Designing a minibinder against tubulin-specific chaperone A

A helical surface that mixes acidic and basic side chains with exposed tyrosines and scattered hydrophobic groups poses a chemical problem: a binder must cover the nonpolar parts while compensating the polar ones for the water they lose. Our target, tubulin-specific chaperone A from Dimargaritaceae, presents such a surface.

Target sequence: MSLRDLTIKTNTLKRVLNDEQYYLKEAASQRTHIDKLRADGADEYVIRKQVEVLDETLNMLPDSKKRIAKAVEDLKTLMDTHPTTFKGSQELKKAQDVLGSINYDA

Starting binder, 81 residues: MSEDERRFDEVIRSGSVADLLDFGHESRDYGGESLSLAFLEEFLERIEKKEPRVLSRYQKRQFAAIRKWLQLAIAAAKAKQ

Computed backbone of the complex, before any changes:
């Protein structure tokens, strides 16, 4: 077990949190675009293709929740099974900061 | 077979976009240290087959980054032969 493993698991958690935010923002933008296409009377084939892209984005959201939960569990497990190994390190502080950010956004 | 190679086999069999992206990001973060040239080439092939499917803009951006890293890693591995 190394500080590299702690860093990578922290970065994984940061990435999957950021991914969820990107998918939420992308879905909102896609919904707005589809609404405009419908209001403008666009061809149904064009609308259907945009709905397919929206559906793909929405399908990532259940997976994002699972990935966040797993990344949190993996990071916490590494920290809990090595309670003194990382003490005083910047890597541990970063891990704690990322975990703390989840609690504020609940 | 290494644990990473067995995990990769499971990921490509599932076909899940999310699993493939996670494996790609993780592999890149570790620098591909546990992946053979043969696995890097198979990974690239799988990524390229996945991209023609319906994907969001963000998914396409992530696959593009992983594909670029794979191409560099493959070139580096071939240069060492």
């Amino acid at each position: 077990m190394s500080l590299r493993d702690l860093t990578i698991k922290t970065n994984t958690l940061k990435r999957v949190l950021n991914d969820e935010q990107y998918y939420l923002k992308e879905a909102a933008s896609q919904r707005t675009h589809i609404d405009k296409l419908r209001a403008d009377g666009a061809d149904e084939y064009v609308i259907r293709k945009q709905v397919e892209v929206l559906d793909e984005t929405l399908n990532m959201l259940p997976d994002s929740k699972k990935r966040i939960a797993k990344a949190v569990e993996d990071l916490k497990t590494l920290m809990d099974t090595h309670p003194t190994t990382f003490k005083g390190s910047q890597e541990l502080k970063k891990a704690q900061d990322v975990l703390g950010s989840i609690n504020y956004d609940a | 077979m290494s644990e990473d190679e067995r995990r990769f086999d499971e990921v490509i069999r599932s076909g899940s976009v999310a699993d493939l992206l996670d494996f790609g990001h993780e592999s890149r973060d570790y620098g591909g240290e546990s992946l053979s040239l043969a696995f890097l080439e198979e990974f690239l092939e799988r990524i390229e087959k996945k991209e023609p499917r319906v994907l969001s803009r963000y998914q396409k951006r992530q696959f593009a980054a992983i594909r670029k890293w794979l191409q560099l890693a493959i070139a580096a591995a071939k240069a060492k032969q």

All structures and outcomes here are computed predictions, with no binding measurements behind them. Each variant is made from and compared with the template, the best design so far.

1. Asp19Ile + Leu55Ser is predicted to bind far worse. In the template, binder Asp19 forms a salt bridge with target Arg67, and Leu55 grazes target Val53 and Glu56. The replacements remove a charge and a hydrophobic side chain, but the variant cannot be placed reliably on the target, so the cause remains open.

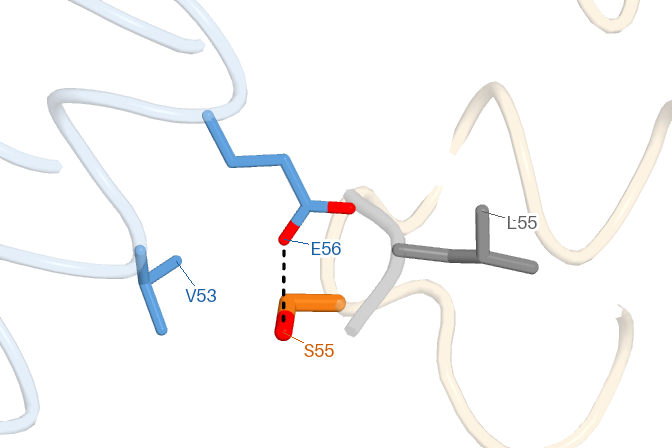
Leu55Ser, with the old side chain gray, the new one orange, and target Val53 and Glu56 blue. Throughout, dashed lines are the polar contacts of just the one model drawn; the text goes by what most predictions agree on, which may be fewer bonds.

2. Asp22Trp + Gln62Tyr is predicted to bind worse. Tryptophan lies against target Thr12, Val16 and Arg67 but gives up aspartate's salt bridge to Arg67. Tyrosine loses glutamine's hydrogen bond to target Tyr23, and polar links to target Arg4 also disappear. The added bulk apparently fails to repay these losses.

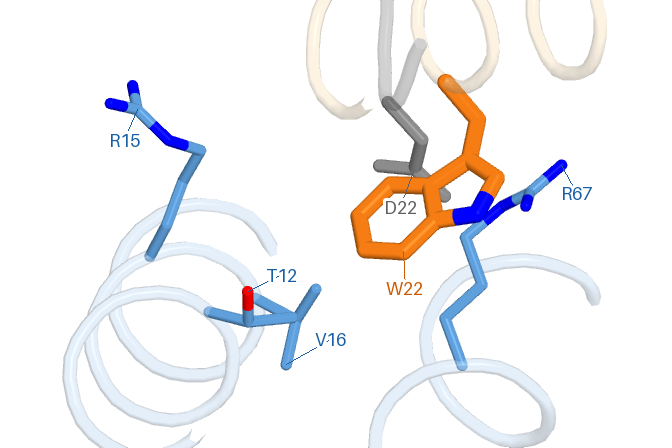
Asp22Trp beside target Thr12, Arg15, Val16 and Arg67.

3. With Val11Ile + Asp19Glu, the design is predicted to bind better and becomes the template. Binder position 11 makes no lasting target contact before or after, and Glu19 loses the salt bridge to target Arg67. The contacts do not explain this gain.

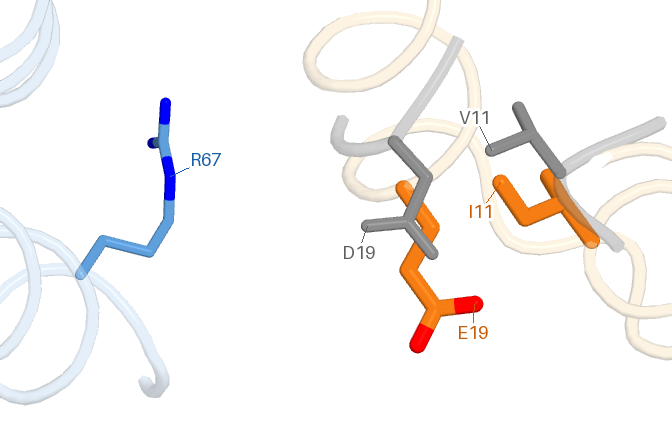
Asp19Glu and Val11Ile, shown with target Arg67.

4. Ala18Ser + Arg28Ala is predicted to bind better, and both replacements are kept. Binder Ala18 rests on target Met60, whereas serine hydrogen-bonds to target Asp63 and leans against Arg67. Binder position 28 has no persistent target contact either way. The new hydroxyl plausibly helps, though its effect is not isolated.

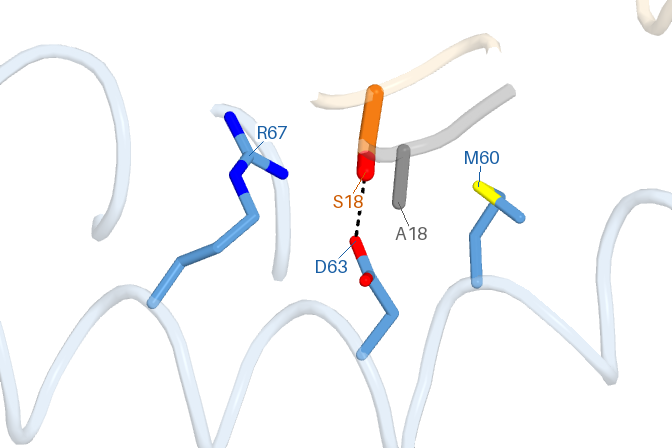
Ala18Ser among target Met60, Asp63 and Arg67.

5. For Asp22Glu + Tyr58Ala, predicted binding is far worse. Binder Glu22 preserves the salt bridge to target Arg67. Ala58 still touches target Tyr22 and Tyr23 and keeps the backbone hydrogen bond to target Glu26, but loses tyrosine's hydrogen bond and packing with target Asp19. That loss seems the likelier cause.

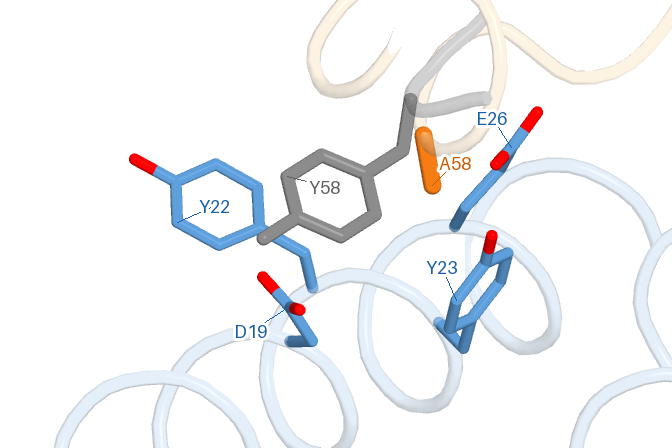
Tyr58Ala with target Asp19, Tyr22, Tyr23 and Glu26.

6. Val54Ser + Arg61Ile is predicted to bind far worse. In the template, loop residue Val54 sits against target Glu52 and Val53, while Arg61 brushes target Tyr22. Serine offers less nonpolar surface and isoleucine removes a charge, but no dependable model of the complex emerges to show which matters.

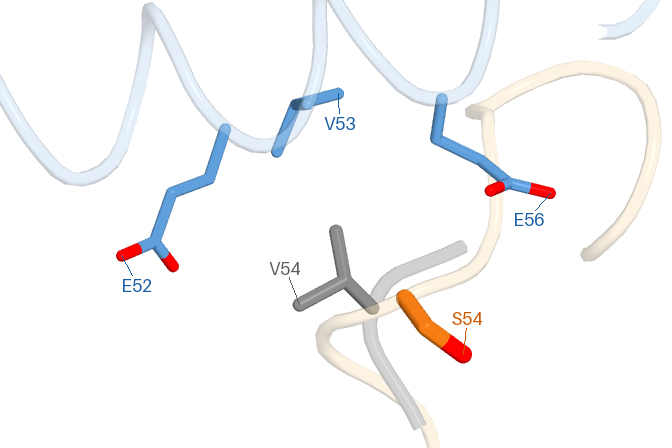
Val54Ser overlaid on the template's pose, with target Glu52, Val53 and Glu56.

7. The Asp29Ser + Tyr58Arg variant is expected to bind far worse. The template's Asp29 touches target Ile8, and its Tyr58 ring lies against target Asp19, Tyr22 and Tyr23. Flexible arginine may substitute poorly for a ring despite the nearby acid, although the variant's own contacts are too uncertain to read.

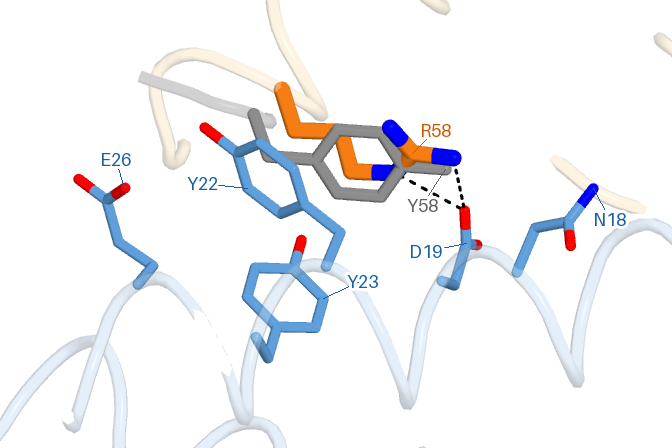
Tyr58Arg near target Asn18, Asp19, Tyr22, Tyr23 and Glu26.

8. Glu26Trp + Arg57His is predicted to bind about the same, so the template stays. Binder Glu26 has no steady partner, and tryptophan only skims target Ile8. His57 retains arginine's backbone hydrogen bond to target Glu26, suggesting that this link needs no particular side chain.

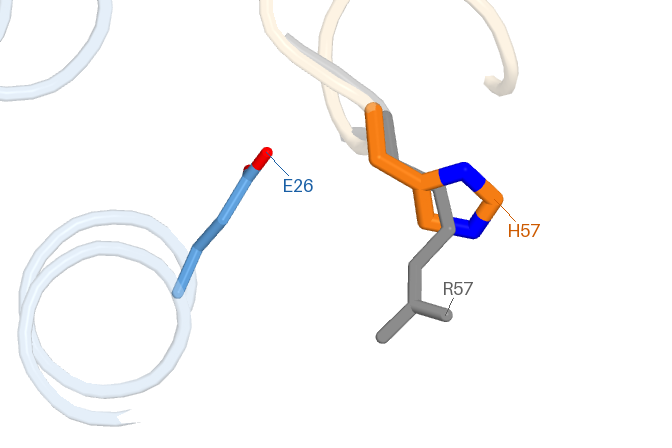
Arg57His next to target Glu26.

9. Tyr30Asn + Tyr58Ala makes predicted binding far worse. The template's Tyr30 covers target Ile8, hydrogen-bonds to target Asp5 and has a backbone hydrogen bond to target Arg4. Removing this ring along with Tyr58 probably weakens separate parts of the interface, and the variant has no trustworthy placement.

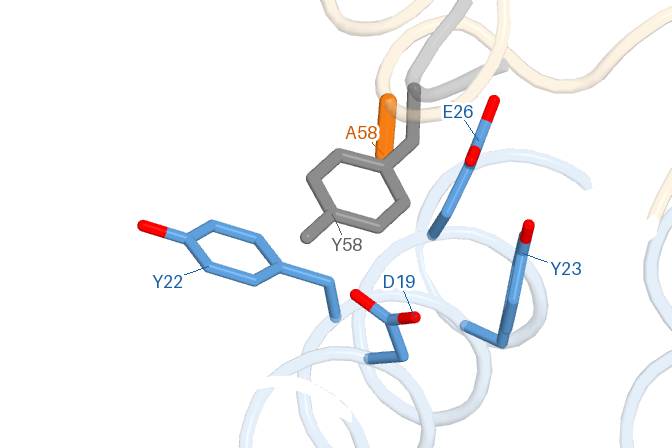
Tyr58Ala overlaid on the template's pose, with target Asp19, Tyr22, Tyr23 and Glu26.

10. Ser18Met + Leu21Phe is predicted to bind far worse. Methionine lacks the hydroxyl with which binder Ser18 engages target Asp63, and phenylalanine adds bulk where Leu21 just reaches target Tyr23. Crowding is possible, but the new arrangement is unresolved.

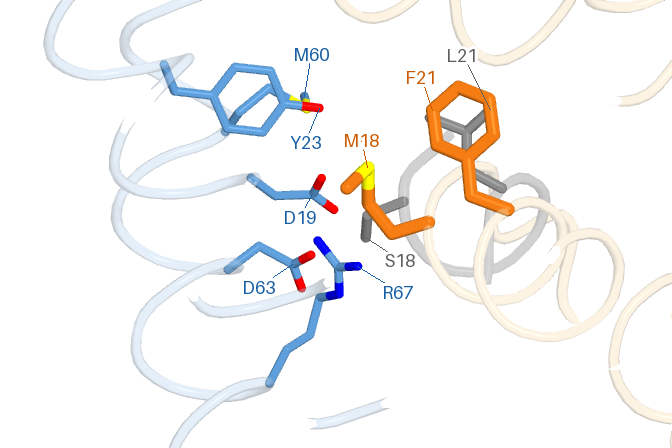
Ser18Met and Leu21Phe with target Asp19, Tyr23, Met60, Asp63 and Arg67.

11. With Tyr30Phe + Gln62Tyr, the design is predicted to bind far worse. The template's Tyr30 and Gln62 hydrogen-bond to target Asp5 and Tyr23, respectively, and both bonds may be at risk, though no reliable complex confirms this. Gln62Tyr also appears in variant 2, so the missing hydroxyl at position 30 cannot simply take the blame.

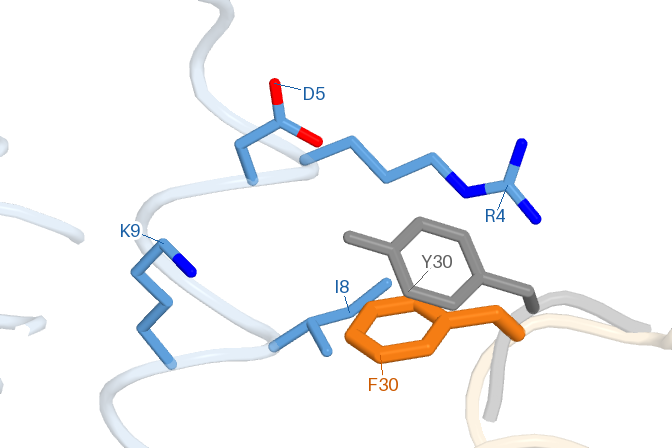
Tyr30Phe overlaid on the template's pose, with target Arg4, Asp5, Ile8 and Lys9.

12. Leu21Phe + Arg57Gln is predicted to bind worse. As before, binder residue 21 grazes target Tyr23, and residue 57 has its backbone hydrogen bond to target Glu26. The cost may be indirect: binder Asp29 loses contact with target Ile8, and Tyr30 its bond to target Asp5. Yet variant 8 tolerates those same losses, leaving this result unexplained.

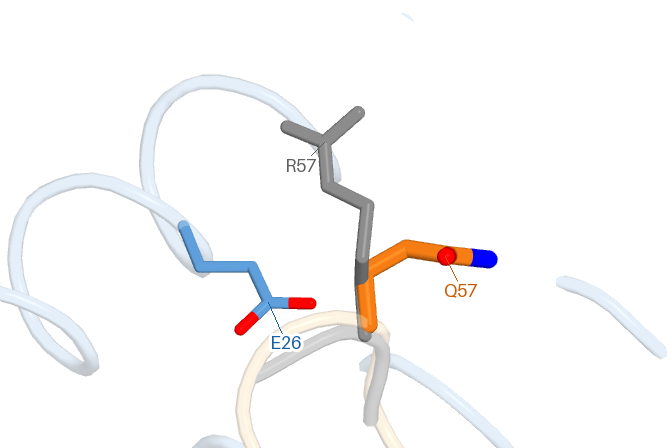
Arg57Gln next to target Glu26.

13. Tyr58His + Gln59Asn is predicted to bind better and becomes the template. Histidine, a smaller polar ring, preserves tyrosine's contacts, including the hydrogen bond to target Asp19. Asparagine keeps glutamine's bond to target Glu56, adds one to target Tyr23 and touches target Met60. Nearby, binder Leu55 takes over from Val54 against target Glu52 and Val53, while Ser56 loses its bond to target Glu26. Together, the shorter side chains may allow a closer fit.

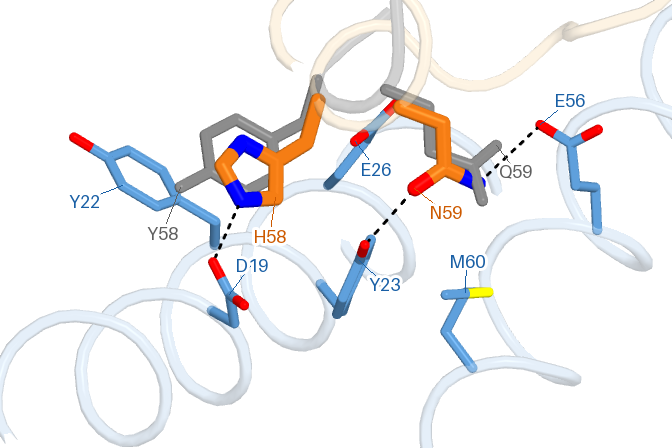
Tyr58His and Gln59Asn with target Asp19, Tyr22, Tyr23, Glu26, Glu56 and Met60.

14. For Asp22Val + Arg57Pro, predicted binding is better, and both replacements carry forward. Valine stays against target Arg67 without aspartate's salt bridge, but binder Glu19 now supplies one. Proline trades the backbone hydrogen bond to target Glu26 for packing, and may stiffen the start of helix 4. Binder Glu26 also gains a salt bridge to target Lys9.

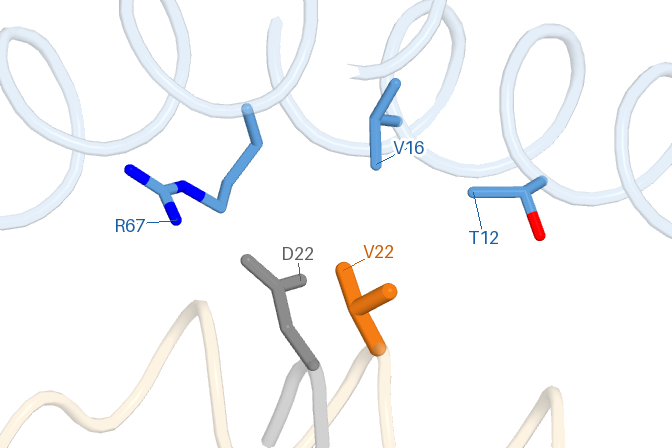
Asp22Val beside target Thr12, Val16 and Arg67.

15. Leu55Gln + Gln62Glu is predicted to bind worse. Gln55 retains contact with target Val53 and the backbone hydrogen bond to target Glu56, but loses leucine's packing against Glu52 and Glu56. Glu62 gives up the hydrogen bond to target Tyr23 and brings negative charge near target Asp19. Poorer packing and repulsion may both contribute.

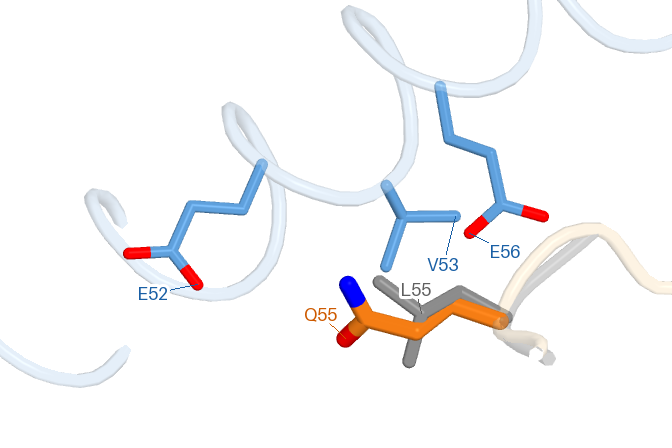
Leu55Gln with target Glu52, Val53 and Glu56.

16. Ser16Asn + Ser18Ala is predicted to bind worse. Asparagine turns a glancing contact with target Asp63 into a hydrogen bond, while alanine, like serine in this template, rests against target Arg67. These contacts do not account for the decline, a reminder that an added hydrogen bond guarantees nothing.

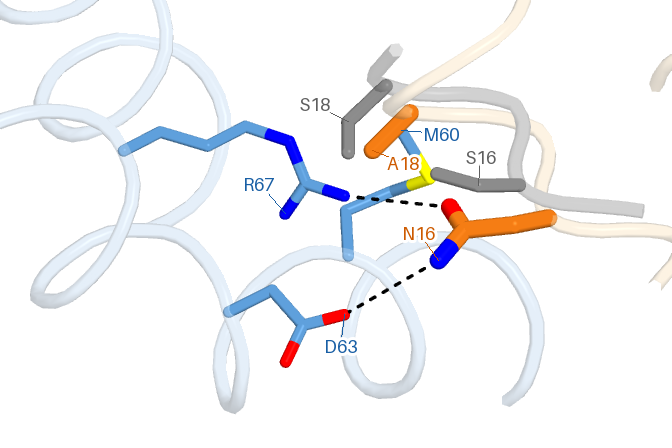
Ser18Ala and Ser16Asn near target Met60, Asp63 and Arg67.

The best design is variant 14, which is predicted to bind far better than the start and has a confidently modelled interface. It carries Val11Ile + Ala18Ser + Asp19Glu + Asp22Val + Arg28Ala + Arg57Pro + Tyr58His + Gln59Asn.

Final sequence: MSEDERRFDEIIRSGSVSELLVFGHESADYGGESLSLAFLEEFLERIEKKEPRVLSPHNKRQFAAIRKWLQLAIAAAKAKQ

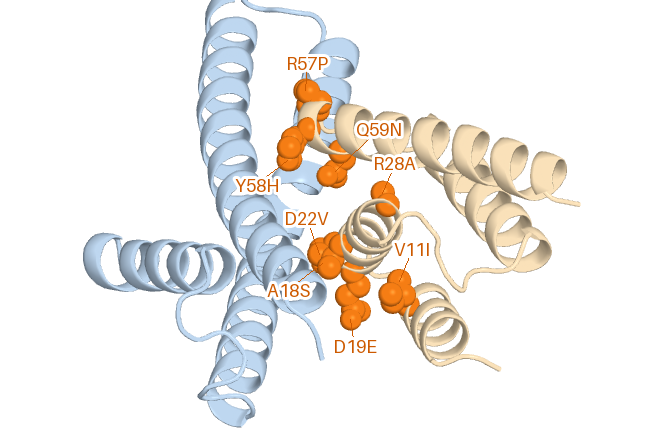
The final complex, with the target pale blue, the binder pale orange and side chains that differ from the start as orange spheres.

What does this target want from a binder? Since replacements come in pairs, preferences at single positions are inferences. In binder helix 4, the predictions favor a hydrogen-bonding ring at 58, facing target Asp19, Tyr22 and Tyr23, with neutral amides at 59 and 62 to engage target Tyr23. His58 with Asn59 is the preferred pairing, and proline fits at 57. In the preceding loop, hydrophobic Leu55 covers target Glu52, Val53 and Glu56.

In binder helix 2, the predictions favor serine at 18, glutamate at 19 and compact valine at 22 around target Arg67. Binder Tyr30 covers target Ile8, while acids at binder positions 26, 29 and 33 pair with target Lys9, Arg15 and Arg4, respectively. The predictions argue against removing the ring at 58, replacing Tyr30, making 55 polar, adding bulk at 18, 21, 22 or 62, and placing an acid at 62 beside target Asp19.